Mutations in a minibinder designed against acyloxyacyl hydrolase

The target, acyloxyacyl hydrolase from a Rhodospirillaceae bacterium: MNANRVAVWLFFGVLTFGIAPGKAAAQGDSDLLTLSAGIFDFGREEFRAGEFRLEYRMGDPILWFVKPMAGMMTTTEGSFYGYGGFGIDLYFGRAKSIVITPSFNVGYYAYGDGKDLGNEVEFRSGIEAAYRFKNHSRVGFAIQHMSNAGLGVKNPGEESMVFTYSHPVNFFGN

The starting binder, 63 residues long: MSKPERRAPLLIVAELFARNVAHFIVRLGGGDDDDDGDEREEEIADLIRRIQTKIIDALLAAE

Computed backbone of the complex, before any changes:
Amino acid sequence: MNANRVAVWLFFGVLTFGIAPGKAAAQGDSDLLTLSAGIFDFGREEFRAGEFRLEYRMGDPILWFVKPMAGMMTTTEGSFYGYGGFGIDLYFGRAKSIVITPSFNVGYYAYGDGKDLGNEVEFRSGIEAAYRFKNHSRVGFAIQHMSNAGLGVKNPGEESMVFTYSHPVNFFGN
Amino acid sequence: MSKPERRAPLLIVAELFARNVAHFIVRLGGGDDDDDGDEREEEIADLIRRIQTKIIDALLAAE
């Protein structure tokens, strides 16, 4: 199966698993403070950099099963991305120990000494696979793609891979 | 917002997501900086958009 077919199946799998009747809307979880570290633009050498993120994820869904999130990312070349959007948690196993989380964010990107992505407004799609412990913390791995959706004259895009650690927090009584 | 009022912004978000994912898929396939890559990207985004529209309408109808 080539990469185009794999990506299409992953997209359909996310949308299919995200459709759950009213009980899924009650599948809230703790709010999470997530730290990530990994590699920015891992597929190319010129601007490949270390990447770090700090992200807040709301545990209670809005509109069906969508959980809001916001965060920031920086790289070892001084790039910065401040963003907001949402994720969808897909829980697996009787103990809900495996969580697959597709996400979509929009934000402001400043490239610093790093990769010029062609526009300051950048969109990021991603998917995280994580192990969720009994105390609701998670460790995981994620792949993301950034692009400007044609808002710039050029749209080079980038792919990141990161390890993630999510810790439950109760800043808003959740 | 009513179901019809929520439909339009949901479709705008779906369009942006579809374009981002289509761009990623074409990049994974290689050879994506020419006119053929732009056409493939539009075809993939259109397919994703049509599927997303059906899913969004189904979710709205199930409320």

The binder's first helix lies across target strands bearing F104, F123, S125 and H145, while its second meets target F11, F12, L15 and W64. All structures and outcomes here are computational predictions, untested by experiment. Each mutant is made from the current lead, initially the starting binder, and compared with it.

I48V/I55E/L59V alters second-helix residues resting on target F11, L15 and W64, respectively. This mutant is predicted to engage the target far less tightly than the current lead. It cannot be placed reliably. Shrinking two hydrophobic side chains and putting a charge beside a target leucine may undermine the helix's nonpolar face.

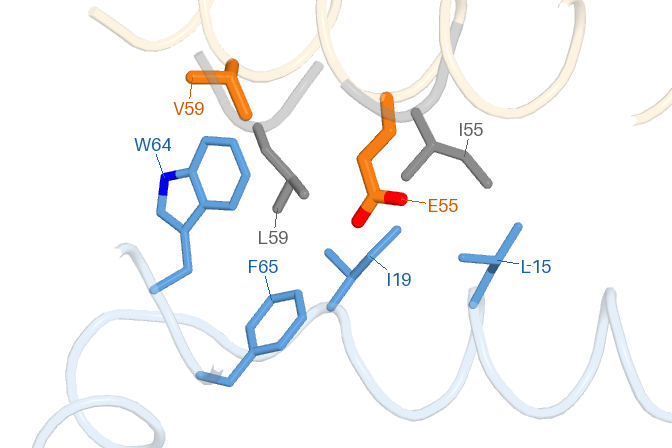
I55E and L59V, overlaid on the earlier design's position near target L15, I19, W64 and F65, with old side chains gray, new ones orange and target residues blue. These views use one predicted model apiece and draw its polar contacts as dashes; only those that persist from model to model count as bonds in the text.

In F24L/L28V/I51N, the original phenylalanine lies against target H145 and E159, the leucine against target A3, and the isoleucine against target F12. Predicted binding falls sharply. No dependable arrangement emerges, perhaps because all three replacements offer less nonpolar surface.

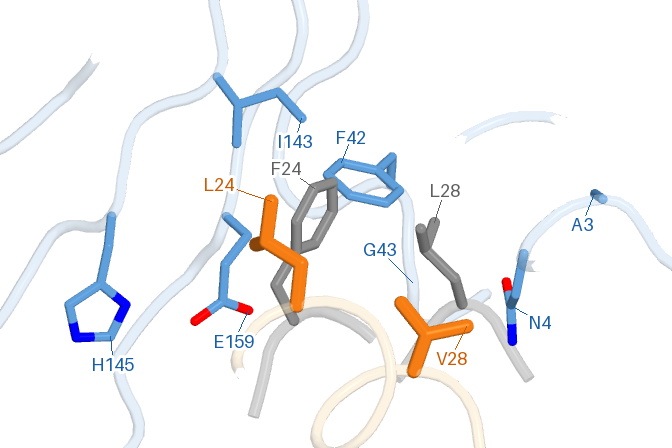
F24L and L28V with target A3, N4, I143, H145 and E159.

F24S/I55V/L59W replaces residues touching target H145 and E159, L15, and W64, respectively. Judged against the current lead, it confers greatly diminished binding in the model. Its placement is uncertain. Serine gives up an entire ring, though the other mutations could matter as much.

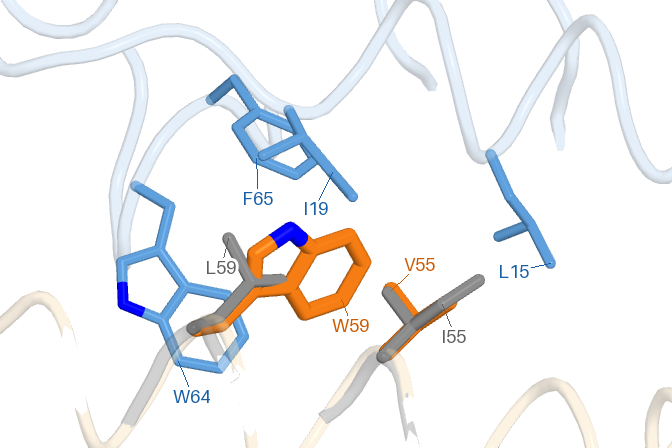
L59W and I55V, overlaid on the earlier design's position near target L15, I19, W64 and F65.

L16A/V21W/F24L changes the first helix, where binder L16 meets target F104 and F123, binder V21 grazes target S125, and binder F24 covers target H145. The computed effect is strongly unfavorable. Again the complex is poorly defined. Alanine may leave a gap and tryptophan may crowd the surface, and the ring at 24 is missing once more.

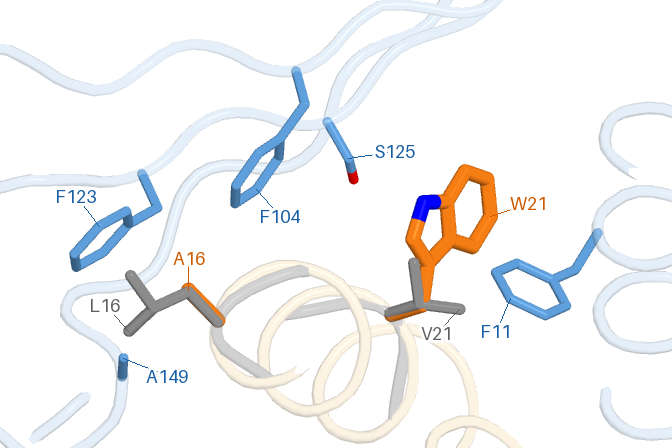
L16A and V21W, overlaid on the earlier design's position near target F11, F104, F123 and S125.

F24W/I48T/R50L changes the ring on target H145 and E159, the isoleucine on target F11, and an arginine with no lasting contact. Predicted binding moves upward, and this mutant becomes the current lead. Binder W24 keeps both partners and adds target F12, S125, G126, I143 and Q144. Binder L50 reaches target W9, while binder T48 makes no consistent contact. The binder shifts, giving up contacts with target W64. The broad indole plausibly covers the strands better, although its contribution is not isolated.

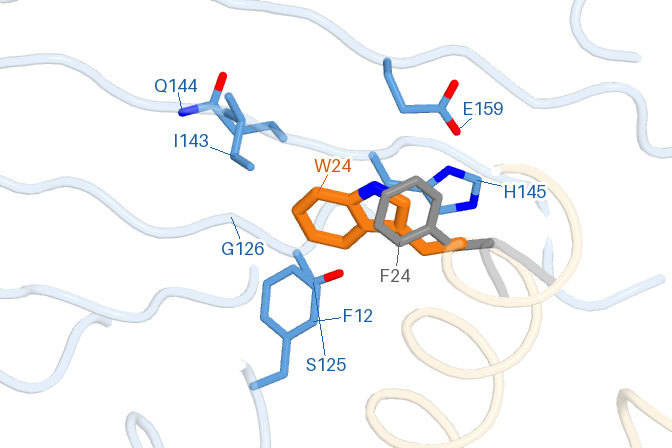
F24W with target F12, S125, G126, I143, Q144, H145 and E159.

H23D/D34G/L59F replaces a histidine that lies against target H145, S147 and N155 and hydrogen-bonds to the N155 backbone, plus two residues now without stable contacts. The mutant is expected to bind less tightly than the current lead. The binder shifts, and its D23 makes only a hydrogen bond to target H145. Binder F59 finds target W64, F65 and V66, but binder R27 loses its salt bridge to target D41. Aspartate probably cannot fill the ring's place.

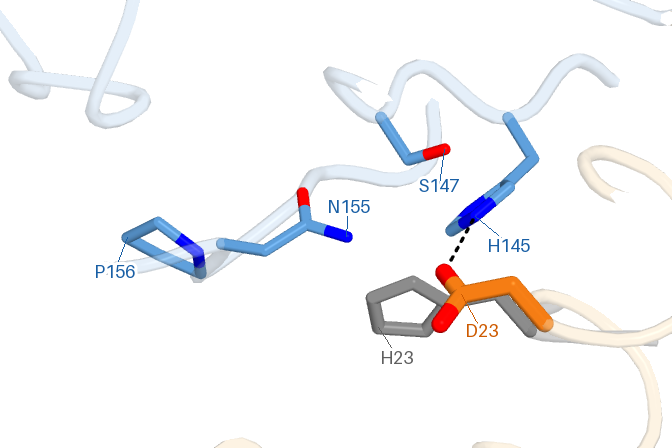
H23D with target H145, S147, N155 and P156.

M1P/D34G alters two loop residues, neither regularly touching the target. Modelled binding drops steeply. The replacements make no contacts either, although binder N20, R27 and L28 lose contacts with target F123, G157 and V8, respectively. The interface does not readily explain so large an effect.

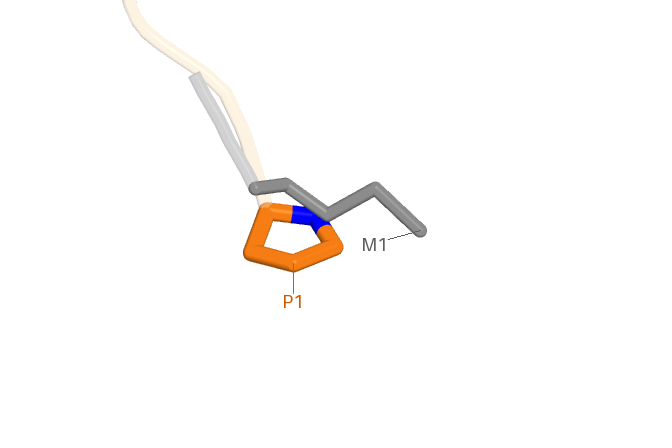
M1P, with no target residue close enough to draw.

P9L/L59F changes one residue in each helix, both lacking persistent target contacts. Against the current lead, it confers improved predicted binding, and both mutations are kept. Binder F59 nestles against target I19, W64 and F65, binder L9 brushes target L63, and binder R6 also reaches that leucine. The ring suits this hydrophobic patch, and removing proline may steady the first helix. L59F also appeared in H23D/D34G/L59F, so it does not ensure a gain.

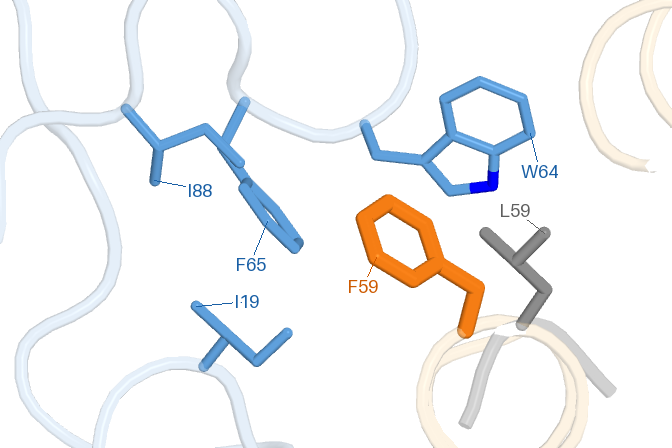
L59F with target I19, W64, F65 and I88.

In F17Y/A58R/A62F, the original phenylalanine rests on target F104 and S125, binder A58 skims target T16, and binder A62 has no regular partner. The computed effect is favorable, making this the current lead. Binder Y17 adds target I19, binder R58 lies against target A20, and binder F62 against target P21. Binder W24 also gains target F11. The larger side chains seem to extend coverage around the end of the target's helical segment, though credit cannot be divided among them.

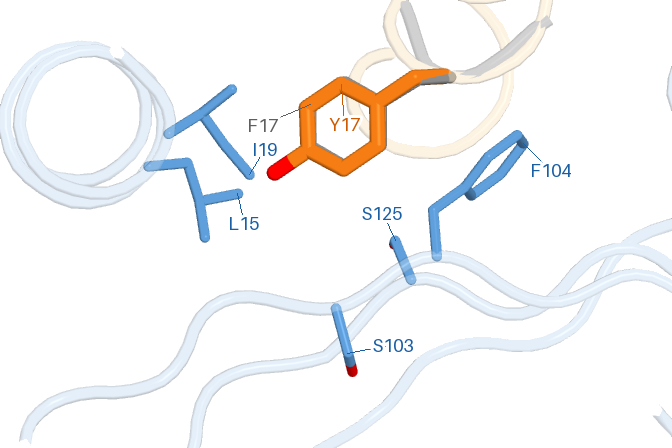
F17Y with target L15, I19, S103, F104 and S125.

Y17F/H23D/D34G changes the tyrosine on target I19, F104 and S125, the histidine on target H145, S147 and N155, and a free loop aspartate. Predicted binding moves sharply downward. The binder shifts, its F17 no longer reaches target I19, and its D23 retains only the hydrogen bond to target H145. Weakening two nearby anchors together may explain the decline.

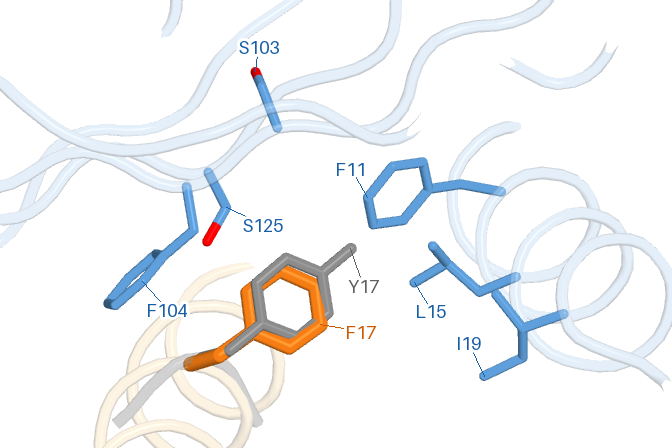
Y17F with target F11, L15, I19, S103, F104 and S125.

M1P/L11D/H23D replaces a methionine grazing target L63, a leucine with no fixed partner, and the same histidine. This mutant is modelled as engaging the target less tightly than the current lead. Binder P1 still grazes target L63, and binder D11 makes no lasting contact. Binder D23 again lacks the ring's packing, and the salt bridge from binder R27 to target D41 disappears, possibly because the added acid competes for the arginine.

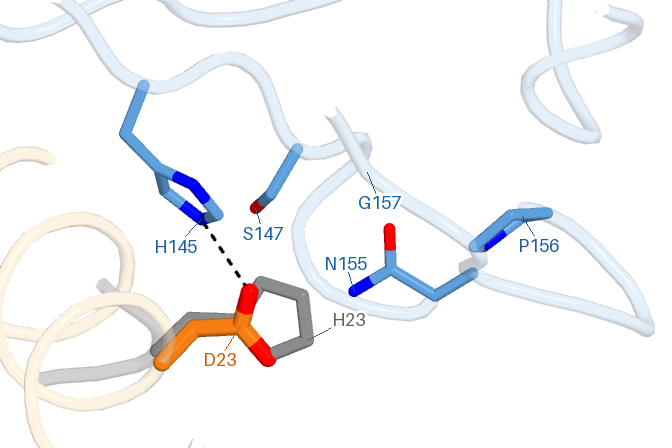
H23D with target H145, S147, N155, P156 and G157.

M1P/Y17F changes the methionine near target L63 and the tyrosine spanning target I19, F104 and S125. Expected binding goes down markedly. Binder P1 makes no stable contact, and binder F17 trades target I19 for target F11 and L15. Binder R6 and L10 lose target W64. The hydroxyl may help position the ring, though no hydrogen bond from it is evident.

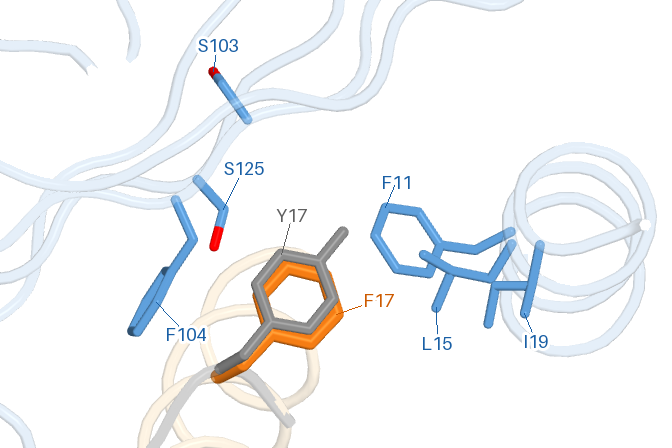
Y17F with target F11, L15, I19, S103, F104 and S125.

Y17F/D34G pairs removal of that hydroxyl, beside target I19, F104 and S125, with a change at the free loop aspartate. Relative to the current lead, it confers much weaker predicted binding. Binder F17 again misses target I19, binder G34 has no partner, and binder N20 loses packing against target F123. Tyrosine appears preferable, but M1P/D34G fared poorly without any change at 17, so the accompanying mutation may contribute.

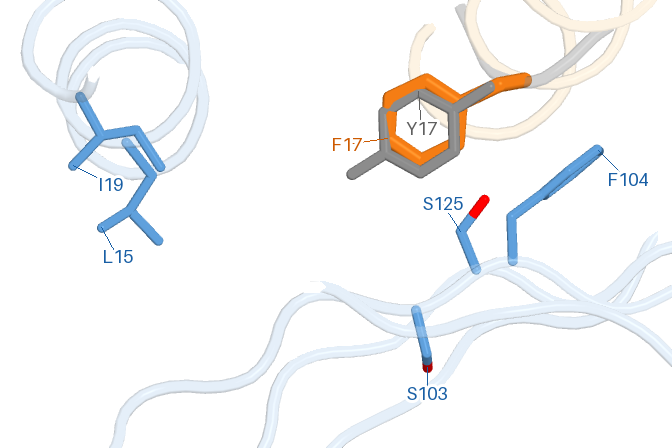
Y17F with target L15, I19, S103, F104 and S125.

H23D/R40V replaces the histidine on target H145, S147 and N155 and an arginine lightly touching target N155 and P156. The modelled effect is unfavorable. Binder D23 keeps just its hydrogen bond to target H145, binder V40 loses touch with the target, and binder R19 loses a hydrogen bond to the backbone of target A149. Both replacements probably loosen the hold on the target's N155 loop.

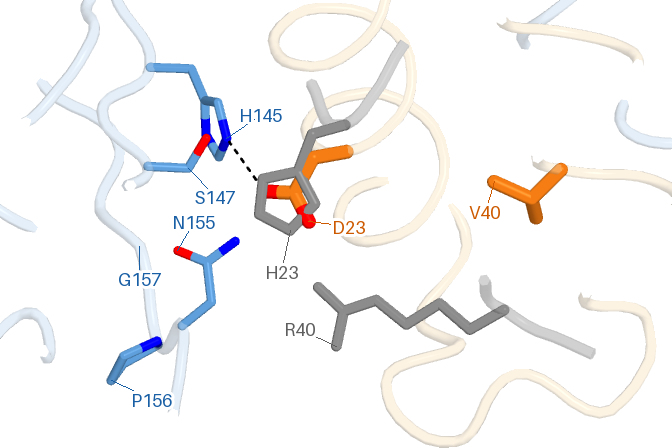
H23D and R40V with target H145, S147, N155, P156 and G157.

L10I/L47A/R58E alters residues that contact target W64, graze target V8, and rest on target A20, respectively. The predicted direction of binding is downward. Binder I10 loses the tryptophan, binder A47 only brushes target W9, and binder E58 lies against target F17 instead. Binder W24 loses packing on target F11 and S125. Isoleucine's branching and alanine's small size may fit these nonpolar surfaces less well.

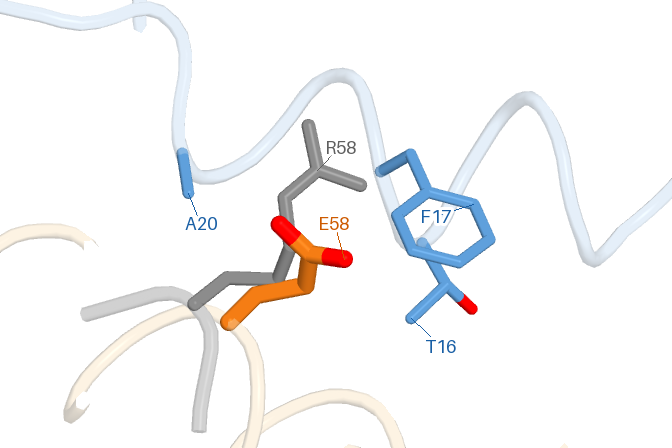
R58E with target T16, F17 and A20.

M1P/Y17F/H23D changes the methionine near target L63, the tyrosine on target I19, F104 and S125, and the histidine on target H145, S147 and N155. It is predicted to bind far less tightly than the current lead. Binder P1 has no partner, binder F17 exchanges target I19 for L15, and binder D23 only hydrogen-bonds to target H145. The decline exceeds that of M1P/L11D/H23D, consistent with an added cost of losing tyrosine.

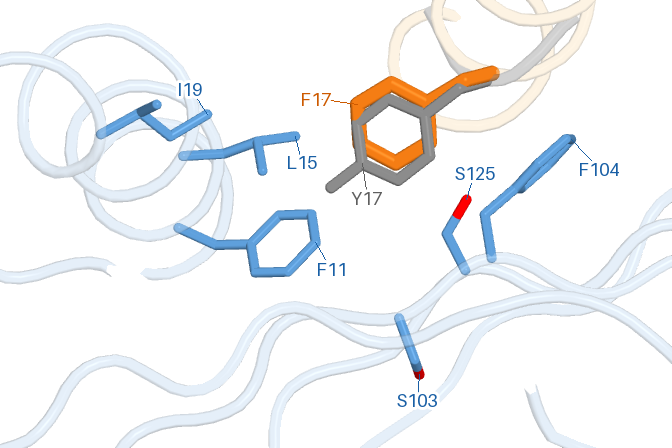
Y17F with target F11, L15, I19, S103, F104 and S125.

The best design overall carries P9L/F17Y/F24W/I48T/R50L/A58R/L59F/A62F. It has a confidently modelled interface and is predicted to bind far better than the starting binder.

Its sequence: MSKPERRALLLIVAELYARNVAHWIVRLGGGDDDDDGDEREEEIADLTRLIQTKIIDRFLAFE

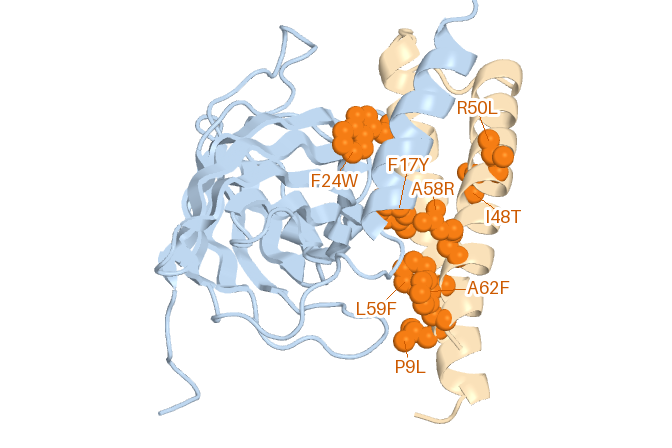
The final complex, with the target pale blue, the binder pale orange and side chains that differ from the start as orange spheres.

The predictions favor large rings on this target's nonpolar surfaces: tryptophan at binder position 24 across target F11, I143 and H145, tyrosine at 17 between target I19 and F104, and phenylalanines at 59 and 62 around target W64 and P21. Leucines at binder positions 9, 10 and 16 cover target W64, F104 and F123, and arginine at 58 rests on target A20. The polar part of the site is served by histidine at 23 against target H145 and N155, and by two binder residues never varied: N20, hydrogen-bonding to target S125 and S147, and R27, pairing with target D41 and E159.

The predictions disfavor designs with leucine or serine at binder position 24, aspartate at 23, a return to phenylalanine at 17, proline at 1 or glycine at 34. Because no mutation was tested alone, each of these preferences is an inference from combinations.